Substitutions in a nanobody against a Bizionia acetyltransferase

An isoleucine on a surface loop is the landmark of this site on the ribosomal-protein-alanine N-acetyltransferase from Bizionia. The binder is a 126-residue nanobody, numbered sequentially along its chain and not by an antibody scheme. Nothing here is measured in a lab: the structures are computed, and every effect is judged from a model's assessment of the interface.

Target sequence: MIAVFDDYHIDRIEAYDAPQIHHLLASNYEHFETYFPKTLAENLTEELSEAFVKKKIDAFNNQEEFLFTIKKTITGAIVGLVFIKDLDWTIQKGEFGYGIAKDFQNKGIASKAIQNLTAYAFKTLNLKILIAIIYKDNSASIKVVEHSGFTWTRTLEKEFKPNNQSPLDMELYTLHHER

Starting nanobody: QVQLQESGGGLVMTGGSLRLSCAVSGRTSDIFFMAWFRQAPGKEREFVSGMLWSVDKTYSADSVKDRFTISRDKTKNTVYLQMNSLKPEDTAVYYCAAVTRRGNVNLLLAKNYAYWGQGTQVTVSS

The predicted pose of the binder on its target:
């Protein structure tokens, strides 16, 4: 158990998470389509989720990518996923990605999870720089990272290309570990 | 490999207070969550209050959350249930229980707990 806040706790990815991750993604399909299309596709069946979880455990152990689960402590339900991905160990940098179940949005859960995982990333994972890459109209995610102390750095021109659409500019948010 | 033993039950008047104790022994480092359950005659065991083992985070059923407090003495490996403002409907056998599995179990369900004490009777009279 990595952290506790309110009625929730944060764990690193574990093998027994596969059924609940499948349930999270399948039950919130339309909600996750826009910003989580790859993760959604990898979790459409329990068998797919077993393979996904095994891959993410191996990546965690090899310090290639860190996947965390947000769980409602009393029920054991997974309500969200947080990734620290695209690691660059030469400058000790990682990128946050996250998704929260629709019914758990606007409750401060993502903000508190990112705050706790920021502290964990700096203290335990030995990262120095955390980033988030957010579409300008995703005001909910912008508020989440701003509440965690991230600041806007610059626009990344044509960073994300949705299927059958022109590439989109994305906004880079950065947080540096203070010594 | 975890052993649990309750004590502190008894007879008490409506409005009274009682403190239950659960002595915890064995491989206590493997414990994830500790809980009190109760069973009234003819009813199933129901969750009363519980806590994470590694941190001071507690949970209580809505029916008791303003009256009952779970706590732990780390030096004695003992879990307590302080019961205040007792009512006749609190009459039950009280059990302490432990789960050592982490993750995706519903901690409100007695079936998910691997370790149980023998129970202690609490009787609240009018």
């Amino acid at each position: 158990m990595i952290a506790v806040f309110d009625d929730y706790h944060i764990d690193r990815i574990e093998a027994y998470d596969a059924p609940q991750i499948h349930h999270l993604l399948a039950s919130n399909y339309e909600h996750f389509e826009t910003y989580f299309p790859k993760t959604l596709a990898e979790n459409l069946t329990e068998e797919l989720s077993e393979a996904f979880v095994k891959k993410k455990i191996d990546a965690f152990n090899n310090q290639e990518e860190f996947l965390f689960t947000i769980k409602k402590t009393i029920t054991g339900a997974i309500v969200g996923l947080v990734f620290i991905k695209d690691l660059d160990w030469t400058i000790q940098k990682g990128e946050f990605g996250y998704g929260i179940a629709k019914d758990f949005q606007n409750k401060g859960i993502a903000s508190k999870a990112i705050q706790n995982l920021t502290a964990y990333a700096f203290k335990t994972l030995n990262l120095k720089i955390l980033i988030a890459i957010i579409y300008k109209d995703n005001s909910a995610s912008i508020k989440v990272v701003e509440h965690s102390g991230f600041t806007w750095t610059r626009t990344l021109e044509k960073e994300f290309k949705p299927n059958n659409q022109s590439p989109l500019d994305m906004e880079l948010y950065t947080l540096h570990h203070e010594r | 490999q975890v052993q649990l033993q309750e004590s502190g039950g008894g007879l008490v008047m409506t409005g009274g207070s009682l403190r239950l104790s659960c002595a915890v022994s064995g491989r206590t480092s493997d414990i994830f969550f500790m809980a009190w359950f109760r069973q009234a005659p003819g009813k199933e065991r129901e969750f009363v209050s519980g806590m994470l083992w590694s941190v001071d985070k507690t949970y209580s059923a809505d029916s008791v959350k303003d009256r009952f407090t779970i706590s732990r003495d780390k030096t004695k490996n003992t879990v307590y249930l302080q019961m205040n403002s007792l009512k006749p409907e609190d009459t039950a056998v009280y059990y302490c229980a432990a789960v050592t599995r982490r993750g995706n179990v519903n901690l409100l369900l007695a079936k998910n707990y691997a370790y149980w004490g023998q129970g202690t009777q609490v009787t609240v009279s009018s």

That isoleucine, target I74, is surrounded by binder F33 (CDR1), F47 (framework), Y59 (CDR2), and L107 and L108 (CDR3). On one side, CDR2 covers target M1, V4 and T73 and reaches D6 and D7. On the other, CDR3 meets target Y16 and D17 in a helix and K71 in a strand. Substitutions always refer to the binder, and the starting design is the first running best.

1. R102→L/N104→L, both in CDR3, is expected to reduce affinity sharply. R102 only grazes target Y16, but N104 rests against target Y16 and K71 and hydrogen-bonds to D17 and K71. Leucine is close to asparagine in size and cannot make those bonds, a plausible cost. The mutant has no reliable pose, however, so its contacts cannot be read.

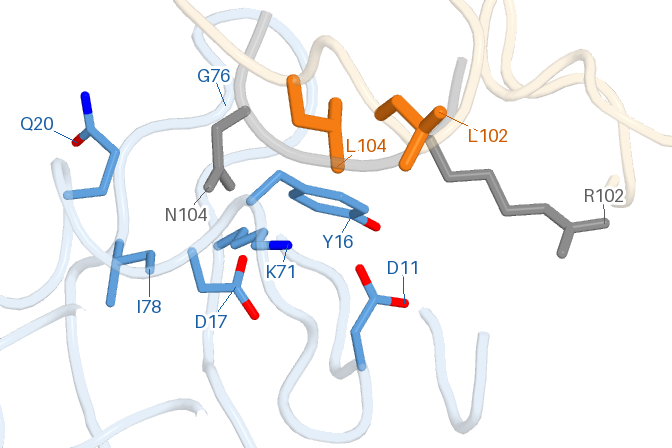
R102→L/N104→L near target D11, Y16, D17 and K71, with old side chains gray, new ones orange and target residues blue. The close-ups each come from a single predicted structure, whose polar contacts are dashed; a bond that most other predictions lack is treated as absent in the text.

2. Y59→D/N106→Y comes out far behind in the prediction. The nanobody docks differently. Position 59 leaves target T73 and I74 for M1, while CDR3 position 106, formerly at the fringe of target I74 and T75, lies against I2, A119 and Y120 and hydrogen-bonds to N116 and T124. These contacts belong to another pose, so they are not additions to the original interface.

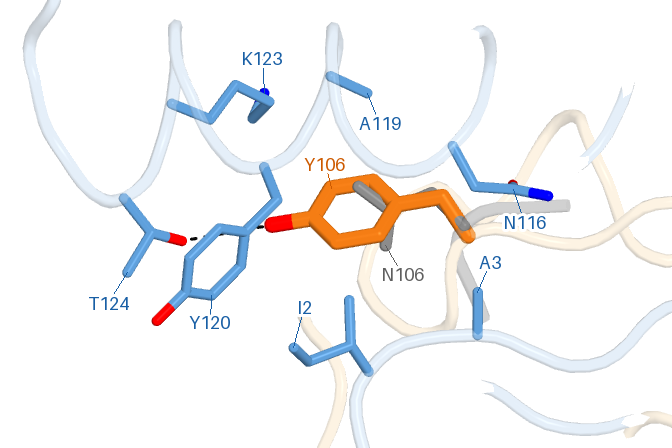
N106→Y with target I2, N116, A119, Y120 and T124, the earlier binder overlaid on the mutant's pose.

3. Y59→H/N104→Y is predicted to be strongly deleterious. H59 still touches target I74 but loses the tyrosine's packing and hydrogen bond with T73. Y104 spreads over target Y16, Q20, K71, G76 and A77, bonding to the backbone of G76 and A77 instead of to D17 and K71. Binder K57 also loses its salt bridge to target D7. A broader footprint apparently does not make up for what is lost.

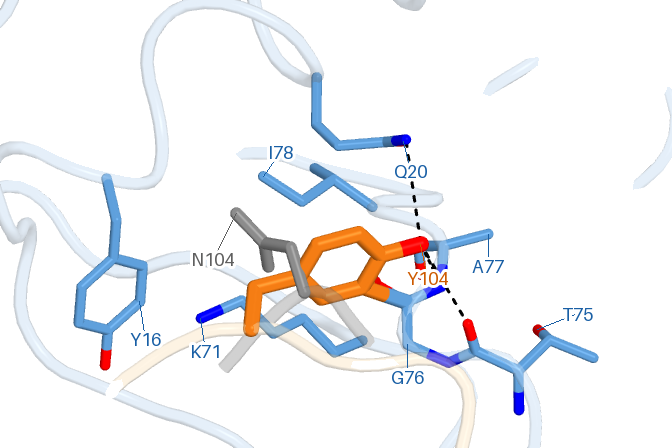
N104→Y among target Y16, Q20, K71, G76 and A77.

4. L52→V/L108→G is expected to reduce affinity. In CDR2, L52 spans target M1, V4 and T73, whereas the shorter valine reaches only M1. Glycine at 108 gives up most of the contact with target I74. Binder K57 settles against target D6 and loses its bridge to D7. Both substitutions remove hydrophobic packing, which probably explains the decline.

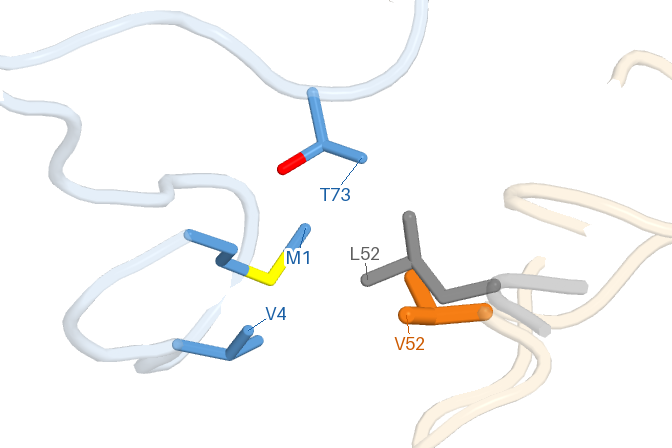
L52→V beside target M1, V4 and T73.

5. With Y59→L/R102→T, the mutant falls well behind in the prediction. L59 retains target I74 but neither touches nor bonds to T73, and the salt bridge from binder K57 to target D7 disappears. T102 is as peripheral to target Y16 as the arginine. The visible losses are in CDR2, although the two substitutions are not separated.

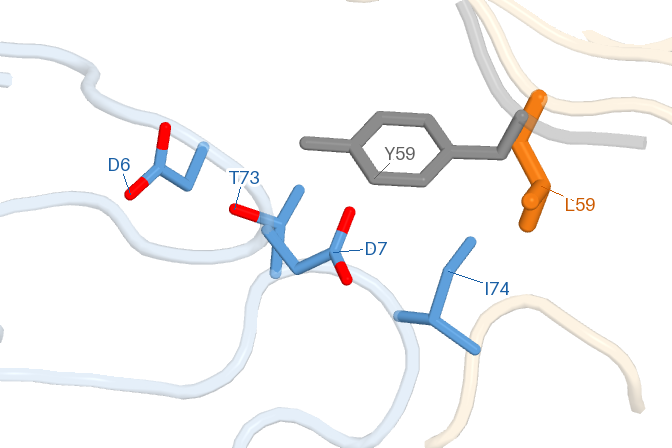
Y59→L near target D7, T73 and I74.

6. N104→Q/V105→L is predicted to be deleterious. Glutamine offers the same amide one carbon farther out, yet it keeps only the contact with target Y16 and makes no bond to D17 or K71. L105, like the valine, merely skims target I74, T75 and G76. The inference is that position 104 needs the right reach as well as polarity.

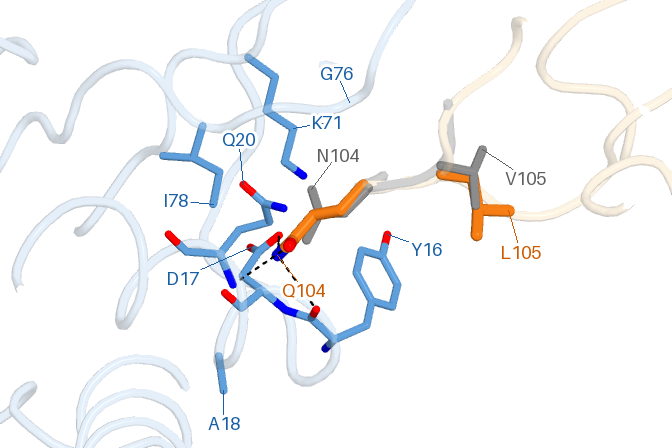
N104→Q/V105→L near target Y16, D17, K71 and G76.

7. L52→F/N104→R is expected to reduce affinity by a wide margin. The model cannot place this mutant with confidence. Phenylalanine may crowd the space that leucine fills by target M1, V4 and T73, and arginine would bring a long, positive side chain toward target K71, but both ideas are conjecture.

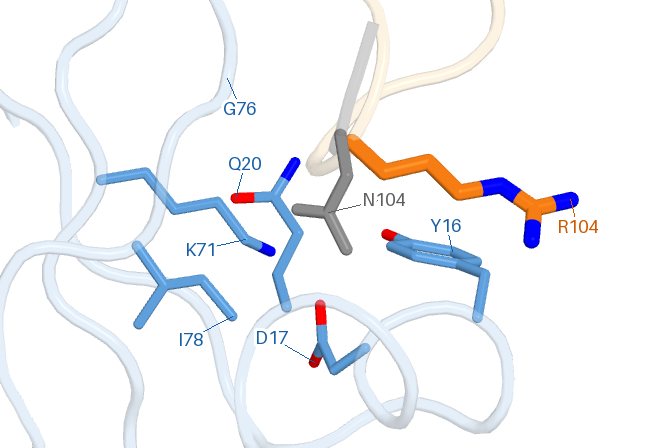
N104→R with target Y16, D17, Q20 and K71.

8. For L52→F/N106→L, the predicted effect is severely deleterious. Again no dependable pose emerges. N106 has only a glancing contact with target I74 and T75 to lose, and both this mutant and the previous one carry F52. That casts suspicion on a ring at 52 without isolating it.

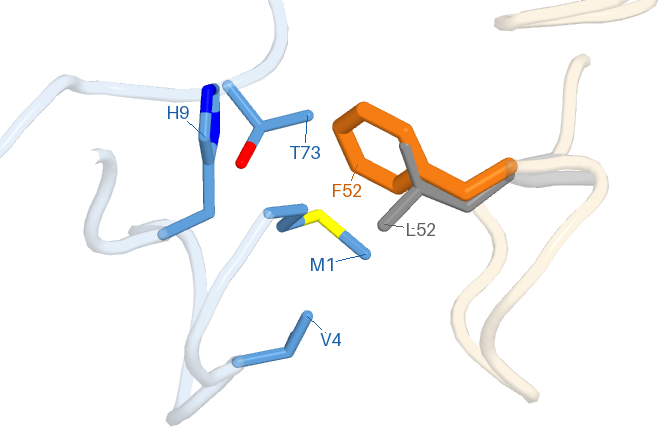
L52→F by target M1, V4, H9 and T73, the mutant overlaid on the earlier design's pose.

9. K57→Y/V105→A is expected to enhance affinity, and becomes the running best. K57 touches target V4, bonds to the backbone of D6 and forms a salt bridge with D7. Tyrosine trades those polar links for packing across V4, D7 and T73, a surface that may suit a flat ring. A105 stays at the edge of target I74, T75 and G76. Elsewhere, binder R102 gains a salt bridge to target D11, and binder Y59 lets go of target T73. So neither the D7 bridge nor the T73 hydrogen bond is indispensable, despite their loss in earlier mutants.

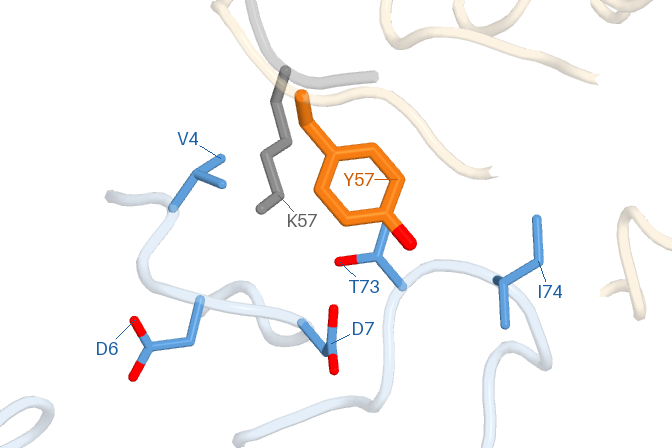
K57→Y beside target V4, D6, D7 and T73.

10. G103→W/L107→M, both in CDR3, comes out far behind in the prediction. W103 presses on target Y16, which glycine hardly reaches. M107 preserves both the packing on target I74 and the backbone-to-backbone hydrogen bond with it. The contacts do not explain the drop, though replacing glycine with so large a residue could strain the loop.

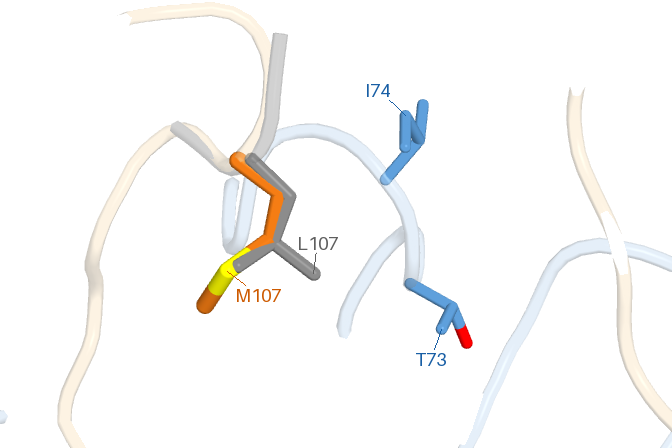
L107→M next to target T73 and I74.

11. Y57→G/A105→P is expected to reduce affinity. Glycine has no lasting contact where the ring covers target V4, D7 and T73, and P105 remains marginal. Binder Y59 picks up target D7 and T73, binder R101 takes over the bridge to target D11 from R102, and binder N104 loses a contact with target Q20. The missing ring is a likely cause, but proline may also alter the shape of CDR3.

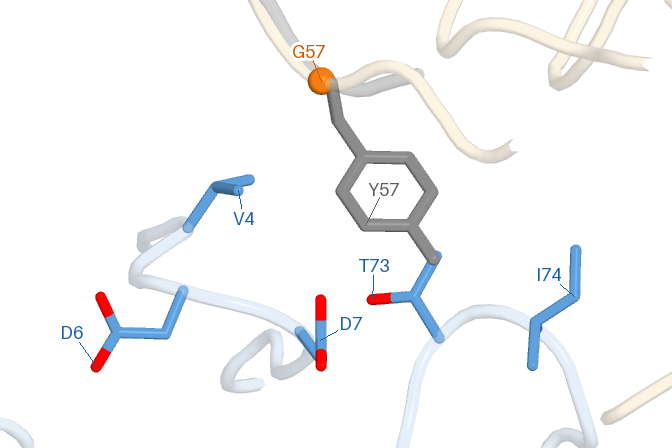
Y57→G near target V4, D7 and T73.

12. A large reduction in affinity is predicted for G103→S/A105→I. S103 lies against target Y16, more closely than glycine, and I105 still only brushes target I74, T75 and G76. Binder N104, between them, loses its hydrogen bond to target D17. Residues with little contact of their own may therefore matter by positioning a neighbour.

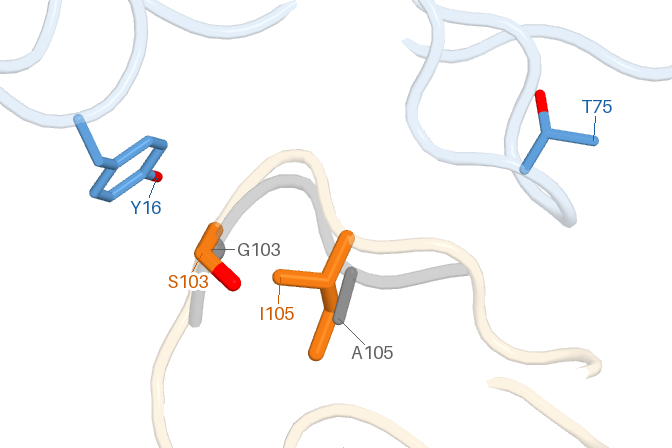
G103→S/A105→I near target Y16 and T75.

13. F32→W/G103→S comes out ahead in the prediction, and is carried forward as the running best. In CDR1, F32 has no stable contact, while the larger tryptophan reaches target H9, plausibly adding useful ring packing. S103 here only grazes target Y16. Binder V55 gains contact with target M1, and binder N104 adds a bond to the backbone of target Y16. Since S103 also appears in mutant 12, that decline more likely involves I105, though W32 could be offsetting a cost of the serine.

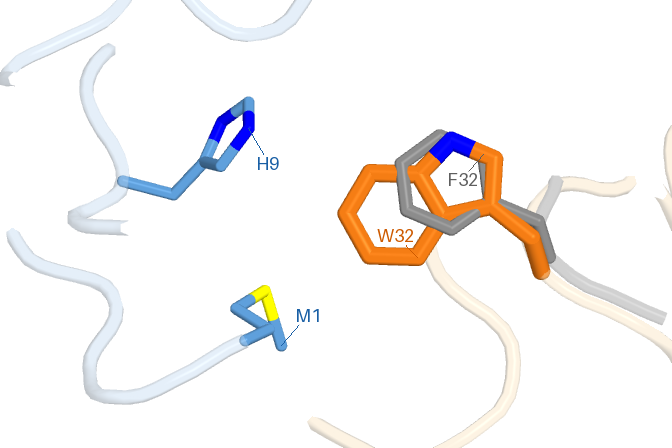
F32→W beside target M1 and H9.

14. V55→T/Y57→N, both in CDR2, is predicted to be deleterious. T55 largely withdraws from target M1 and V4, and N57 keeps V4 but not D7 or T73. Binder Y59 regains target T73, while binder N104 loses its bond to the backbone of target Y16. More polar side chains, and a smaller one at 57, seem to cover this mostly hydrophobic patch less well.

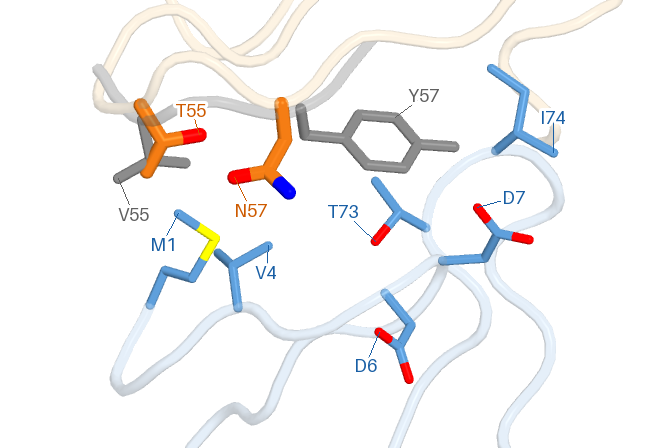
V55→T/Y57→N near target M1, V4, D7 and T73.

15. Y59→F/S103→I is expected to reduce affinity greatly. F59 meets target I74 just as tyrosine does, and I103 leans on target Y16. Around them, binder N104 exchanges its bonds to target D17 and the Y16 backbone for one to the G76 backbone. The backbone of binder R102 bonds to target Y16, and binder F33 loses target I74. Bulk at 103 may displace CDR3, but a role for the lost hydroxyl at 59 cannot be excluded.

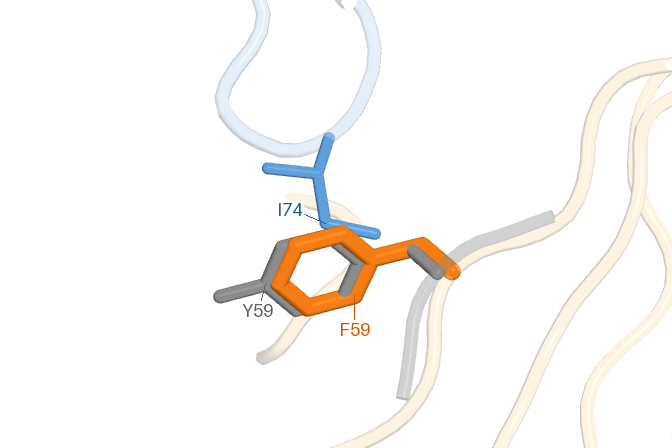
Y59→F next to target I74.

16. Y57→W/N106→D is predicted to be neutral, so the running best stands. W57 keeps target V4 and T73 and swaps contact with D7 for a bond to the D6 backbone. D106 sits against target T75, as the asparagine now does. Binder R102 gains a hydrogen bond to target H9 but approaches the like charge of K71, and binder N104 loses its bond to the target Y16 backbone. Gains and losses may roughly cancel.

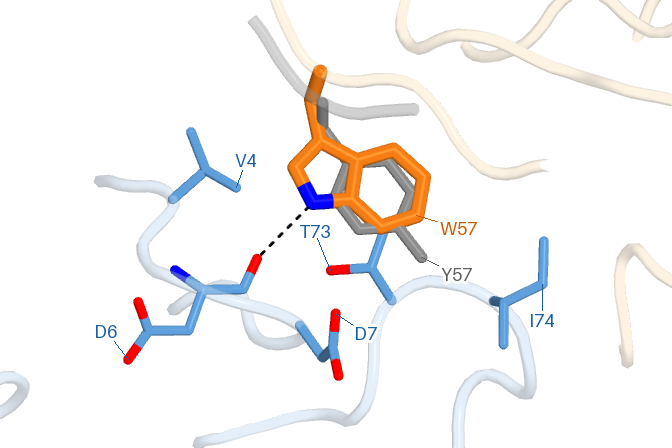
Y57→W beside target V4, D6, D7 and T73.

The best design overall is mutant 13, which carries F32→W/K57→Y/G103→S/V105→A. It is expected to bind more tightly than the starting nanobody, and its interface is modelled with confidence.

Final nanobody: QVQLQESGGGLVMTGGSLRLSCAVSGRTSDIWFMAWFRQAPGKEREFVSGMLWSVDYTYSADSVKDRFTISRDKTKNTVYLQMNSLKPEDTAVYYCAAVTRRSNANLLLAKNYAYWGQGTQVTVSS

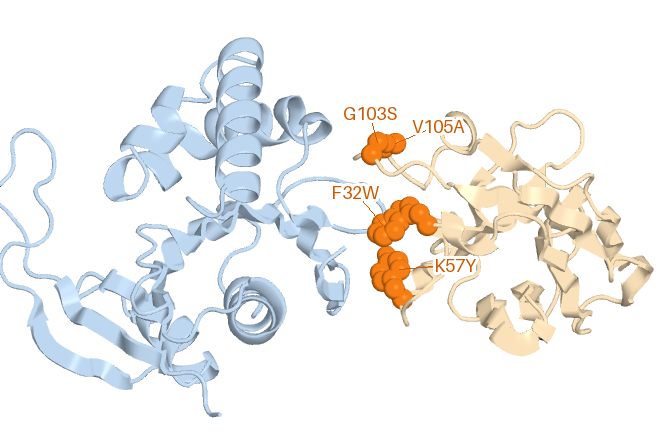
The final complex, with the target pale blue, the binder pale orange and the side chains that differ from the start shown as orange spheres.

What does this target want from a binder? Every mutant pairs two substitutions, so each preference is an inference. The predictions favor a hydrophobic enclosure for target I74, made of binder F33, F47, Y59, L107 and L108, with the backbone of 107 bonded to it. Over target M1, V4 and T73, they favor leucine at 52, valine at 55 and an aromatic ring at 57, either tyrosine or apparently tryptophan. At the polar side, they favor asparagine at 104 bonding to target D17 and K71, with small neighbours at 103 and 105. Tryptophan at 32 against target H9 and arginine at 102 paired with target D11 complete the preferred design.

The predictions argue against replacing binder N104 or Y59, putting bulky residues at 103 or 105, making 52 larger or smaller, and stripping hydrophobic surface from 55, 57 or 108. They favor side chains that fit while leaving N104's bonds to D17 and K71 intact, over those that simply touch more of the target.